# Side-chain swaps in a minibinder against CbiG

The target was cobalamin biosynthesis protein CbiG from Methanopyri.

Target sequence: MYALGVGMRRRVRRQDLVTAVRWGLEEAGELGEIITITRKRDQPSGKALVEIGRRFGIPVRFVEKLADHTPSDSRARDLLGAPGSVCEGVLITHGYEIVRPKRTFGNTVTAALGWKRSRK

Starting binder: SVADARAFEELLAATRERLGAARDEEAIDALIREVERRAPRYPGYAEEIREILEVLRDSEYYN

Predicted structure:
């Protein structure tokens, strides 16, 4: 099953979310879920993501836990004591392998593509 | 040079401190703009400054 991990700024542009979801669909063919952090659920960004997910028929999942390290930020994290990337962190923590690393869409969205074996 | 390295280490320490104190996206935006404004002062550290800016931008996605 493929999933799109998403990071959003508070003032997300809806076009950037649409571009990210379309990118994930082009790369994977289909997406079983879109994943982001729970902090965004009650923000305009999280509400926009749910609406866009509904348009594409893809459920949005909000998660609390993030991986401490991700491929895209390993060299810079220790310099500043900063947390890892949201879009990759939500995927790794939930059992996905990263198949497309973090990519930025406009100035307001990051996304990564994950895959994991589906349960049957 | 030693003086250049010390100046860059001061920028790094100040940036780390401000990031740790930042409470919202606007504080991180201001920090990004300040680092970008000062970046030409550190021509030998362009790659390091680029990496710092990438980490700061990632931090905005937590708010």
């Amino acid at each position: 099953m493929y999933a799109l991990g998403v990071g959003m700024r508070r003032r997300v542009r809806r076009q950037d979310l649409v571009t990210a979801v379309r990118w994930g669909l082009e790369e994977a063919g289909e997406l079983g879920e879109i994943i982001t952090i729970t902090r965004k659920r009650d923000q305009p960004s999280g509400k926009a993501l749910v609406e866009i997910g509904r348009r594409f028929g893809i459920p949005v999942r909000f998660v609390e836990k993030l991986a401490d390290h991700t491929p895209s930020d390993s060299r810079a994290r220790d310099l500043l004591g900063a947390p890892g990337s949201v879009c990759e962190g939500v995927l790794i923590t939930h059992g996905y392998e990263i198949v497309r690393p973090k990519r930025t869409f406009g100035n307001t969205v990051t996304a990564a593509l994950g895959w994991k074996r589906s349960r049957k | 040079s030693v003086a250049d390295a010390r100046a860059f280490e001061e920028l790094l320490a100040a940036t780390r401190e401000r990031l740790g104190a930042a409470r919202d996206e606007e504080a991180i935006d201001a920090l990004i703009r300040e680092v970008e404004r000062r970046a030409p002062r550190y021509p030998g550290y362009a790659e390091e400054i680029r990496e710092i800016l990438e980490v700061l931008r990632d931090s905005e996605y937590y708010n």

All structures and all shifts in binding described here were computed, and none was checked by experiment.

## E34A

Given E34A, the binder was predicted to hold the target about as well as the starting design did. Glu34, on binder helix 2, had no steady contact with the target, and neither did the alanine. The pose did shift: binder Asp58 settled against target Ser85 and Lys102, the backbone of binder Glu60 hydrogen-bonded to target Arg39, and binder Tyr62 came away from target Pro83. These rearrangements brought no net benefit, and the swap was not kept.

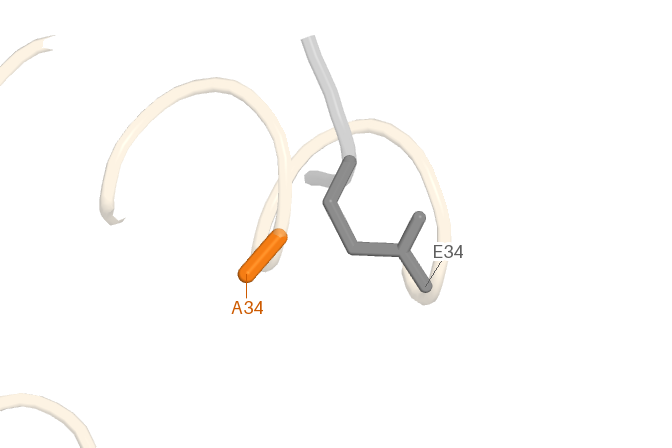
The E34A site, with the old side chain in gray and the new one in orange; target residues, blue in other close-ups, are too distant to appear. In every panel, a dashed line is a polar contact in that particular model; the text goes by what most predictions agree on, which may be fewer bonds.

## Y61L

The Y61L mutant was expected to bind much as the starting design did. On binder helix 3, Tyr61 had lain against target Gly7, Met8, Arg9, Thr108, Val109 and Thr110, whereas leucine only grazed target Arg39. The binder moved, bringing its Leu12 onto target Leu79 and its Asn63 to target Gly7 and Arg39, while its Tyr62 left target Pro83. The new contacts may have made up for the loss of so broad an aromatic surface. Tyr61 stayed.

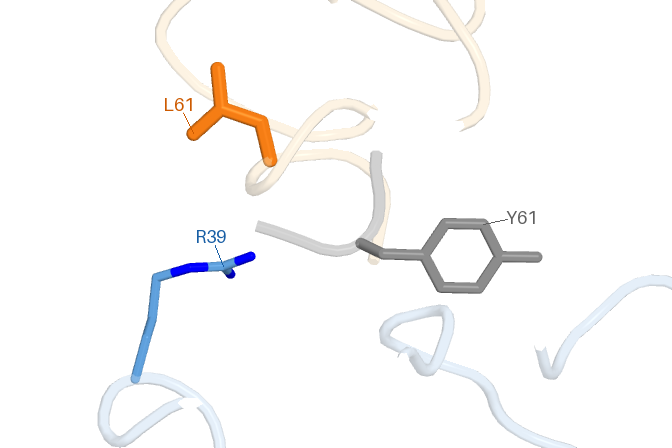
Y61L near target Arg39, with the old binder superimposed on the new pose.

## E25Y

The computed effect of E25Y on binding was essentially nil. Glu25, on binder helix 2, had formed a salt bridge with target Arg9 and a hydrogen bond to the backbone of target Arg10. Tyrosine gave up both but rested against the two arginines. Elsewhere, binder Asp29 lost its own bridge to target Arg9, binder Leu12 met target Leu79, and binder Asn63 hydrogen-bonded to target Arg39. The gains and losses apparently balanced, and the candidate was set aside.

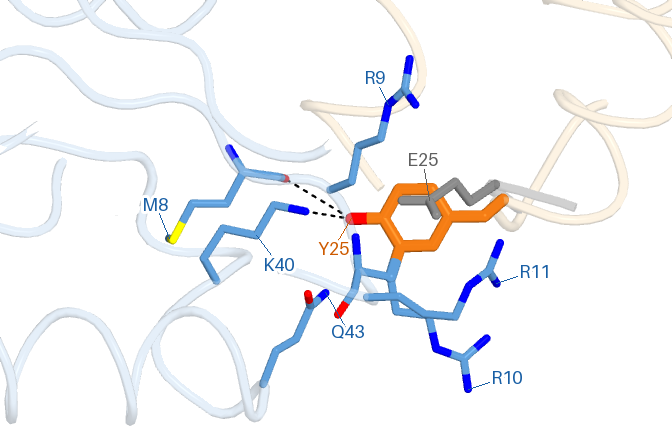
E25Y among target Met8, Arg9, Arg10, Arg11, Lys40 and Gln43.

## L12M/D58E

Predicted binding of the L12M/D58E variant paralleled that of the starting design. On binder helix 1, methionine packed against target Leu79 and Leu80, which Leu12 had only brushed. On helix 3, the longer Glu58 preserved the salt bridge to target Lys102, reached target Ser85 and hydrogen-bonded to the backbone of target Val86. The contacts do not explain why this fuller interface did no better. Neither swap was carried forward.

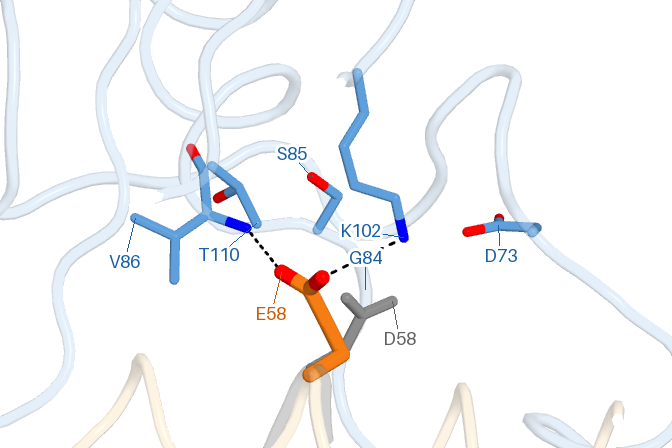
D58E with target Asp73, Gly84, Ser85, Val86, Lys102 and Thr110.

## N63V

With N63V, the binder was predicted to bind better than the starting design. The backbone of this C-terminal residue switched its hydrogen bond from target Gln43 to target Lys40, and binder Asp29 lost its salt bridge to target Arg9. Because the new bond came from the main chain, the benefit was probably indirect: a β-branched valine restricts backbone freedom and may have seated the terminus more favorably. This candidate became the best design so far.

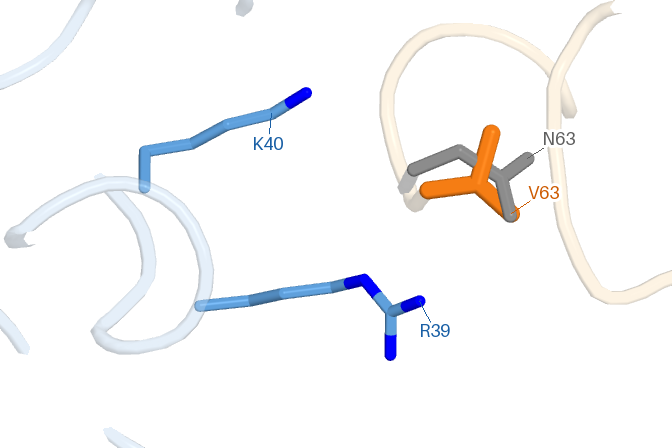
N63V beside target Arg39 and Lys40.

## I52W/V55F

The I52W/V55F mutant was expected to bind far less avidly than the best design so far. Both positions lay on binder helix 3, where Ile52 had touched target Leu80 and Val55 had fitted against target Ala76, Arg77 and Leu80. With the two aromatic rings in place, the binder could not be positioned reliably. Crowding of a snug hydrophobic contact is a plausible cause, although neither swap can be blamed individually. Both were dropped.

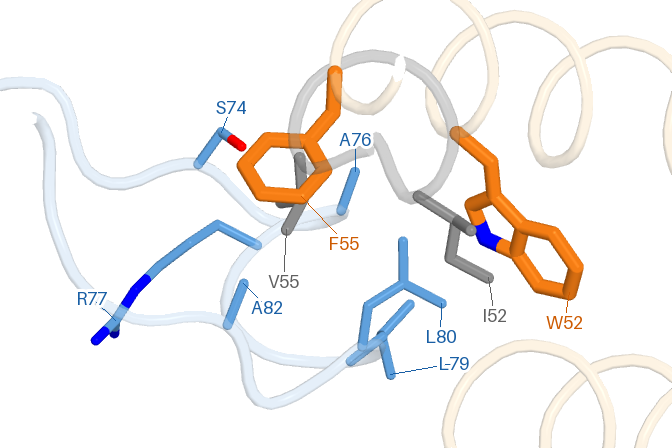
I52W/V55F with target Ser74, Ala76, Arg77, Leu79, Leu80 and Ala82.

## E25G

For E25G, the predicted effect on binding was neutral. Binder Glu25 had leaned on target Arg9 and Arg10, making a salt bridge to the first and a hydrogen bond to the backbone of the second, and glycine retained none of this. The glutamate seemed dispensable in this setting, perhaps because binder Glu60 also offered target Arg9 a negative charge. With nothing gained, Glu25 remained.

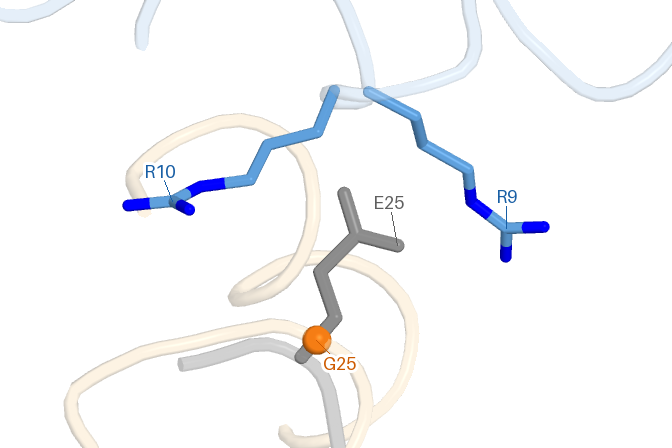
E25G next to target Arg9 and Arg10.

## L56F

In modelled binding, the L56F variant fell far short of the best design so far. Leu56, on binder helix 3, had made only glancing contact with target Leu80, yet phenylalanine left no trustworthy model of the complex. So slight a contact does not account for the size of the loss. The ring may have disturbed the binder's own helix packing or the neighboring contacts around target Leu80. The swap was rejected.

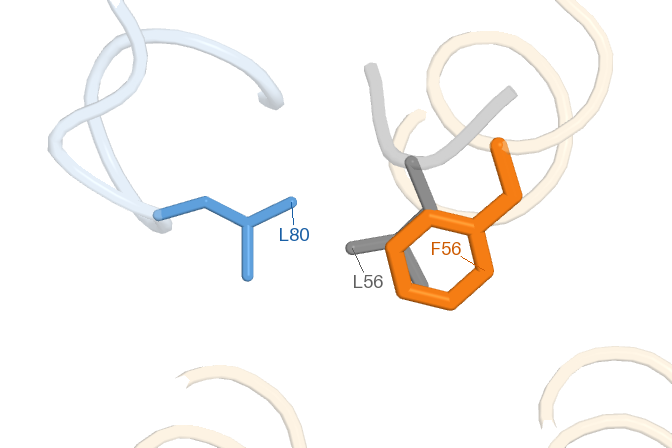
L56F near target Leu80.

## Y62M

Given Y62M, the binder was expected to bind no differently from the best design so far. Tyr62, at the end of binder helix 3, had nestled against target Leu66, Pro83, Gly84 and Val86. It had also hydrogen-bonded to the backbone of target Gly84 and, through its own backbone, to target Arg39. Methionine kept only the nonpolar contacts with target Leu66, Pro83 and Val86, suggesting that the ring and the two bonds added little overall. It was not adopted.

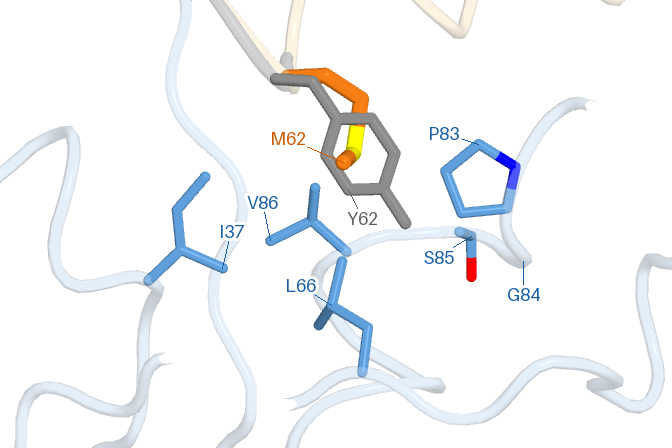
Y62M among target Ile37, Leu66, Pro83, Gly84, Ser85 and Val86.

## Y62R

The Y62R mutant was predicted to bind more avidly than the best design so far. Like the tyrosine, arginine lay against target Pro83 and Val86 and hydrogen-bonded to the backbone of target Gly84. However, it lost the contacts with target Leu66 and Arg39 and put a positive charge close to target Arg77. A guanidinium group suits backbone carbonyls, which may have helped, but the contacts alone do not explain the gain. Y62R was carried forward alongside N63V.

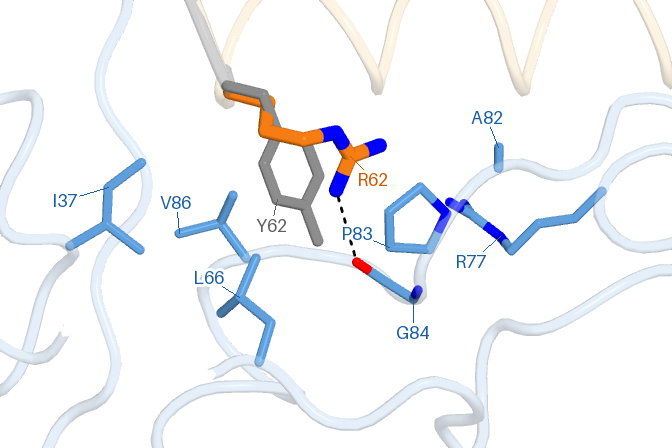
Y62R with target Ile37, Leu66, Arg77, Ala82, Pro83, Gly84 and Val86.

## R62K

The computed effect of R62K on binding was unfavorable. Lysine still touched target Pro83 and Val86 and sat near target Arg77, and it hydrogen-bonded to the backbone of target Pro83 as well as Gly84. Positive charge by itself was therefore unlikely to be the source of arginine's advantage. The flat guanidinium, with its more diffuse charge, may have been easier to accommodate than a compact ammonium group. Binder Arg62 stayed.

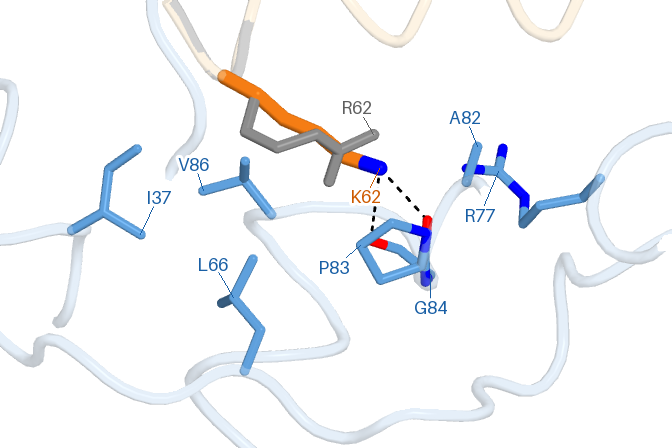
R62K with nearby target residues, including Arg77, Pro83, Gly84 and Val86.

## E60K

The E60K variant outperformed the best design so far in predicted binding. Glu60, on binder helix 3, had rested on target Arg9 and formed a salt bridge with it. Lysine kept the packing but placed like charges together. Meanwhile, binder Tyr61 gained a hydrogen bond to the backbone of target Asn107, and binder Arg16 and Arg62 lost theirs to the backbones of target Leu79 and Gly84, respectively.

Simple charge pairing would have suggested the opposite result. Better seating of binder Tyr61 is one possible reason, though the contacts leave the matter open. E60K was kept.

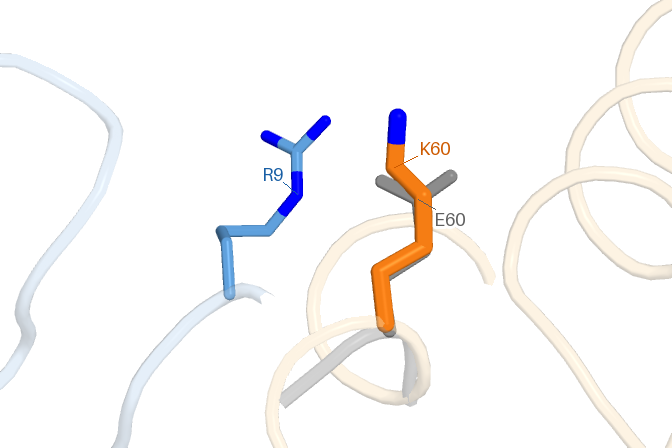
E60K beside target Arg9.

## F8Y/L12V

With F8Y/L12V, the binder was predicted to bind better than the best design so far. Both swaps lay on binder helix 1. Phe8 had made no lasting target contact, whereas tyrosine just reached target Leu79, and Val12 packed against that same residue as Leu12 had. Binder Arg16 also recovered its hydrogen bond to the backbone of target Leu79. The pair may have let helix 1 sit more comfortably, but their contributions could not be separated. Both were carried forward.

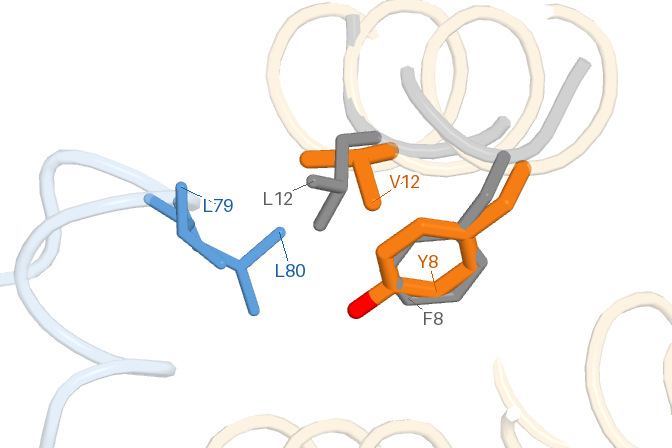
F8Y/L12V with target Leu79 and Leu80.

## E25Y on the updated binder

This time the E25Y mutant was expected to bind less avidly than the best design so far. Tyrosine touched only target Arg10, giving up glutamate's hydrogen bond to that backbone and its packing and salt bridge with target Arg9. Binder Tyr61 also lost its bond to target Asn107. New hydrogen bonds from binder Arg62 to target Pro83 and from binder Val63 to target Gln43 evidently did not compensate.

Both tyrosine and glycine had been tolerated here while the binder still carried Glu60. After E60K, binder Glu25 supplied the only remaining salt bridge to target Arg9, which may have made it harder to spare. It was retained.

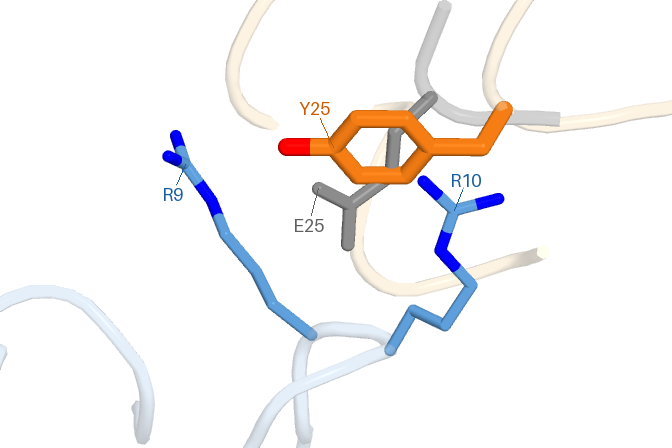
E25Y on the updated binder, beside target Arg9 and Arg10.

## Y42F

The predicted effect of Y42F on binding was negligible. Position 42 lay in a binder loop, and neither ring made steady contact with the target, so removing the hydroxyl presumably left the interface alone. The swap was not kept.

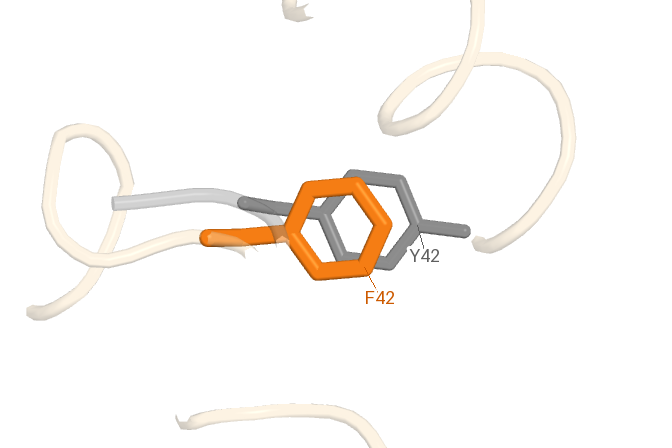
The Y42F site, with no target residue near enough to show.

## E51I

Modelled binding of the E51I variant was weaker than that of the best design so far. Glu51, on binder helix 3, had scarcely reached target Ala76, whereas isoleucine packed against it. Binder Arg62 gained a hydrogen bond to the backbone of target Pro83, but binder Arg16 lost its bond to the backbone of target Leu79. That loss, or the removal of an acid near an arginine-bearing stretch of the target, may have outweighed the added nonpolar contact. Glu51 stayed.

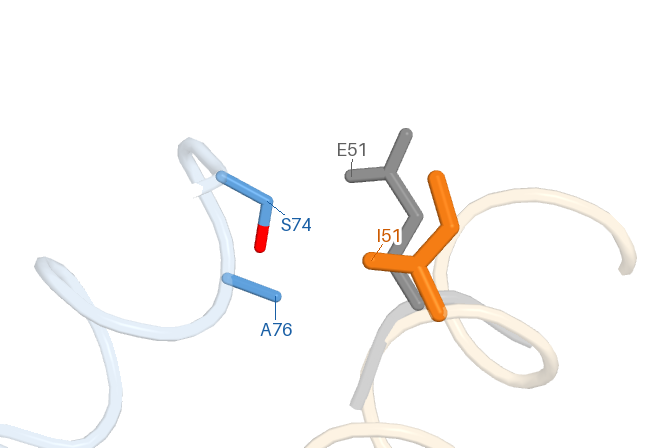
E51I near target Ser74 and Ala76.

## F8Y/L12V/E60K/Y62R/N63V

The best design overall combined these five swaps. It was predicted to bind far better than the starting design, and its interface was modelled with confidence.

Final binder: SVADARAYEELVAATRERLGAARDEEAIDALIREVERRAPRYPGYAEEIREILEVLRDSKYRV

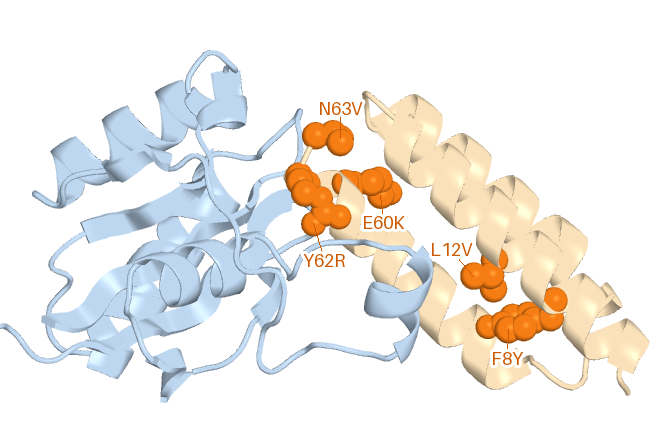
The whole final complex, with the target in pale blue, the binder in pale orange and the F8Y/L12V/E60K/Y62R/N63V side chains as orange spheres.

## What this target wants from a binder

The predictions favored a close, largely aliphatic fit around target Leu79 and Leu80. Binder Val12, Thr15, Arg16 and Leu19 supplied it from helix 1, and Ile52 and Val55 from helix 3, with Arg16 also bonding to the target backbone. Binder Tyr8 and Val12 were favored as a pair.

Around target Arg9, the preferred arrangement was a glutamate at binder position 25 and a lysine at 60. Binder Tyr61 covered the adjacent target strands, although leucine was tolerated in a shifted pose. Binder Asp58 paired with target Arg77 and Lys102. At binder position 62, facing target Pro83 and Val86, arginine did better than tyrosine, methionine or lysine, and at 63 valine was preferred to asparagine.

Above all, the predictions argued against bulky aromatics near target Leu80, whether at binder positions 52 and 55 together or at 56 alone. They also disfavored isoleucine at binder position 51, and tyrosine at 25 once that position held the last salt bridge to target Arg9.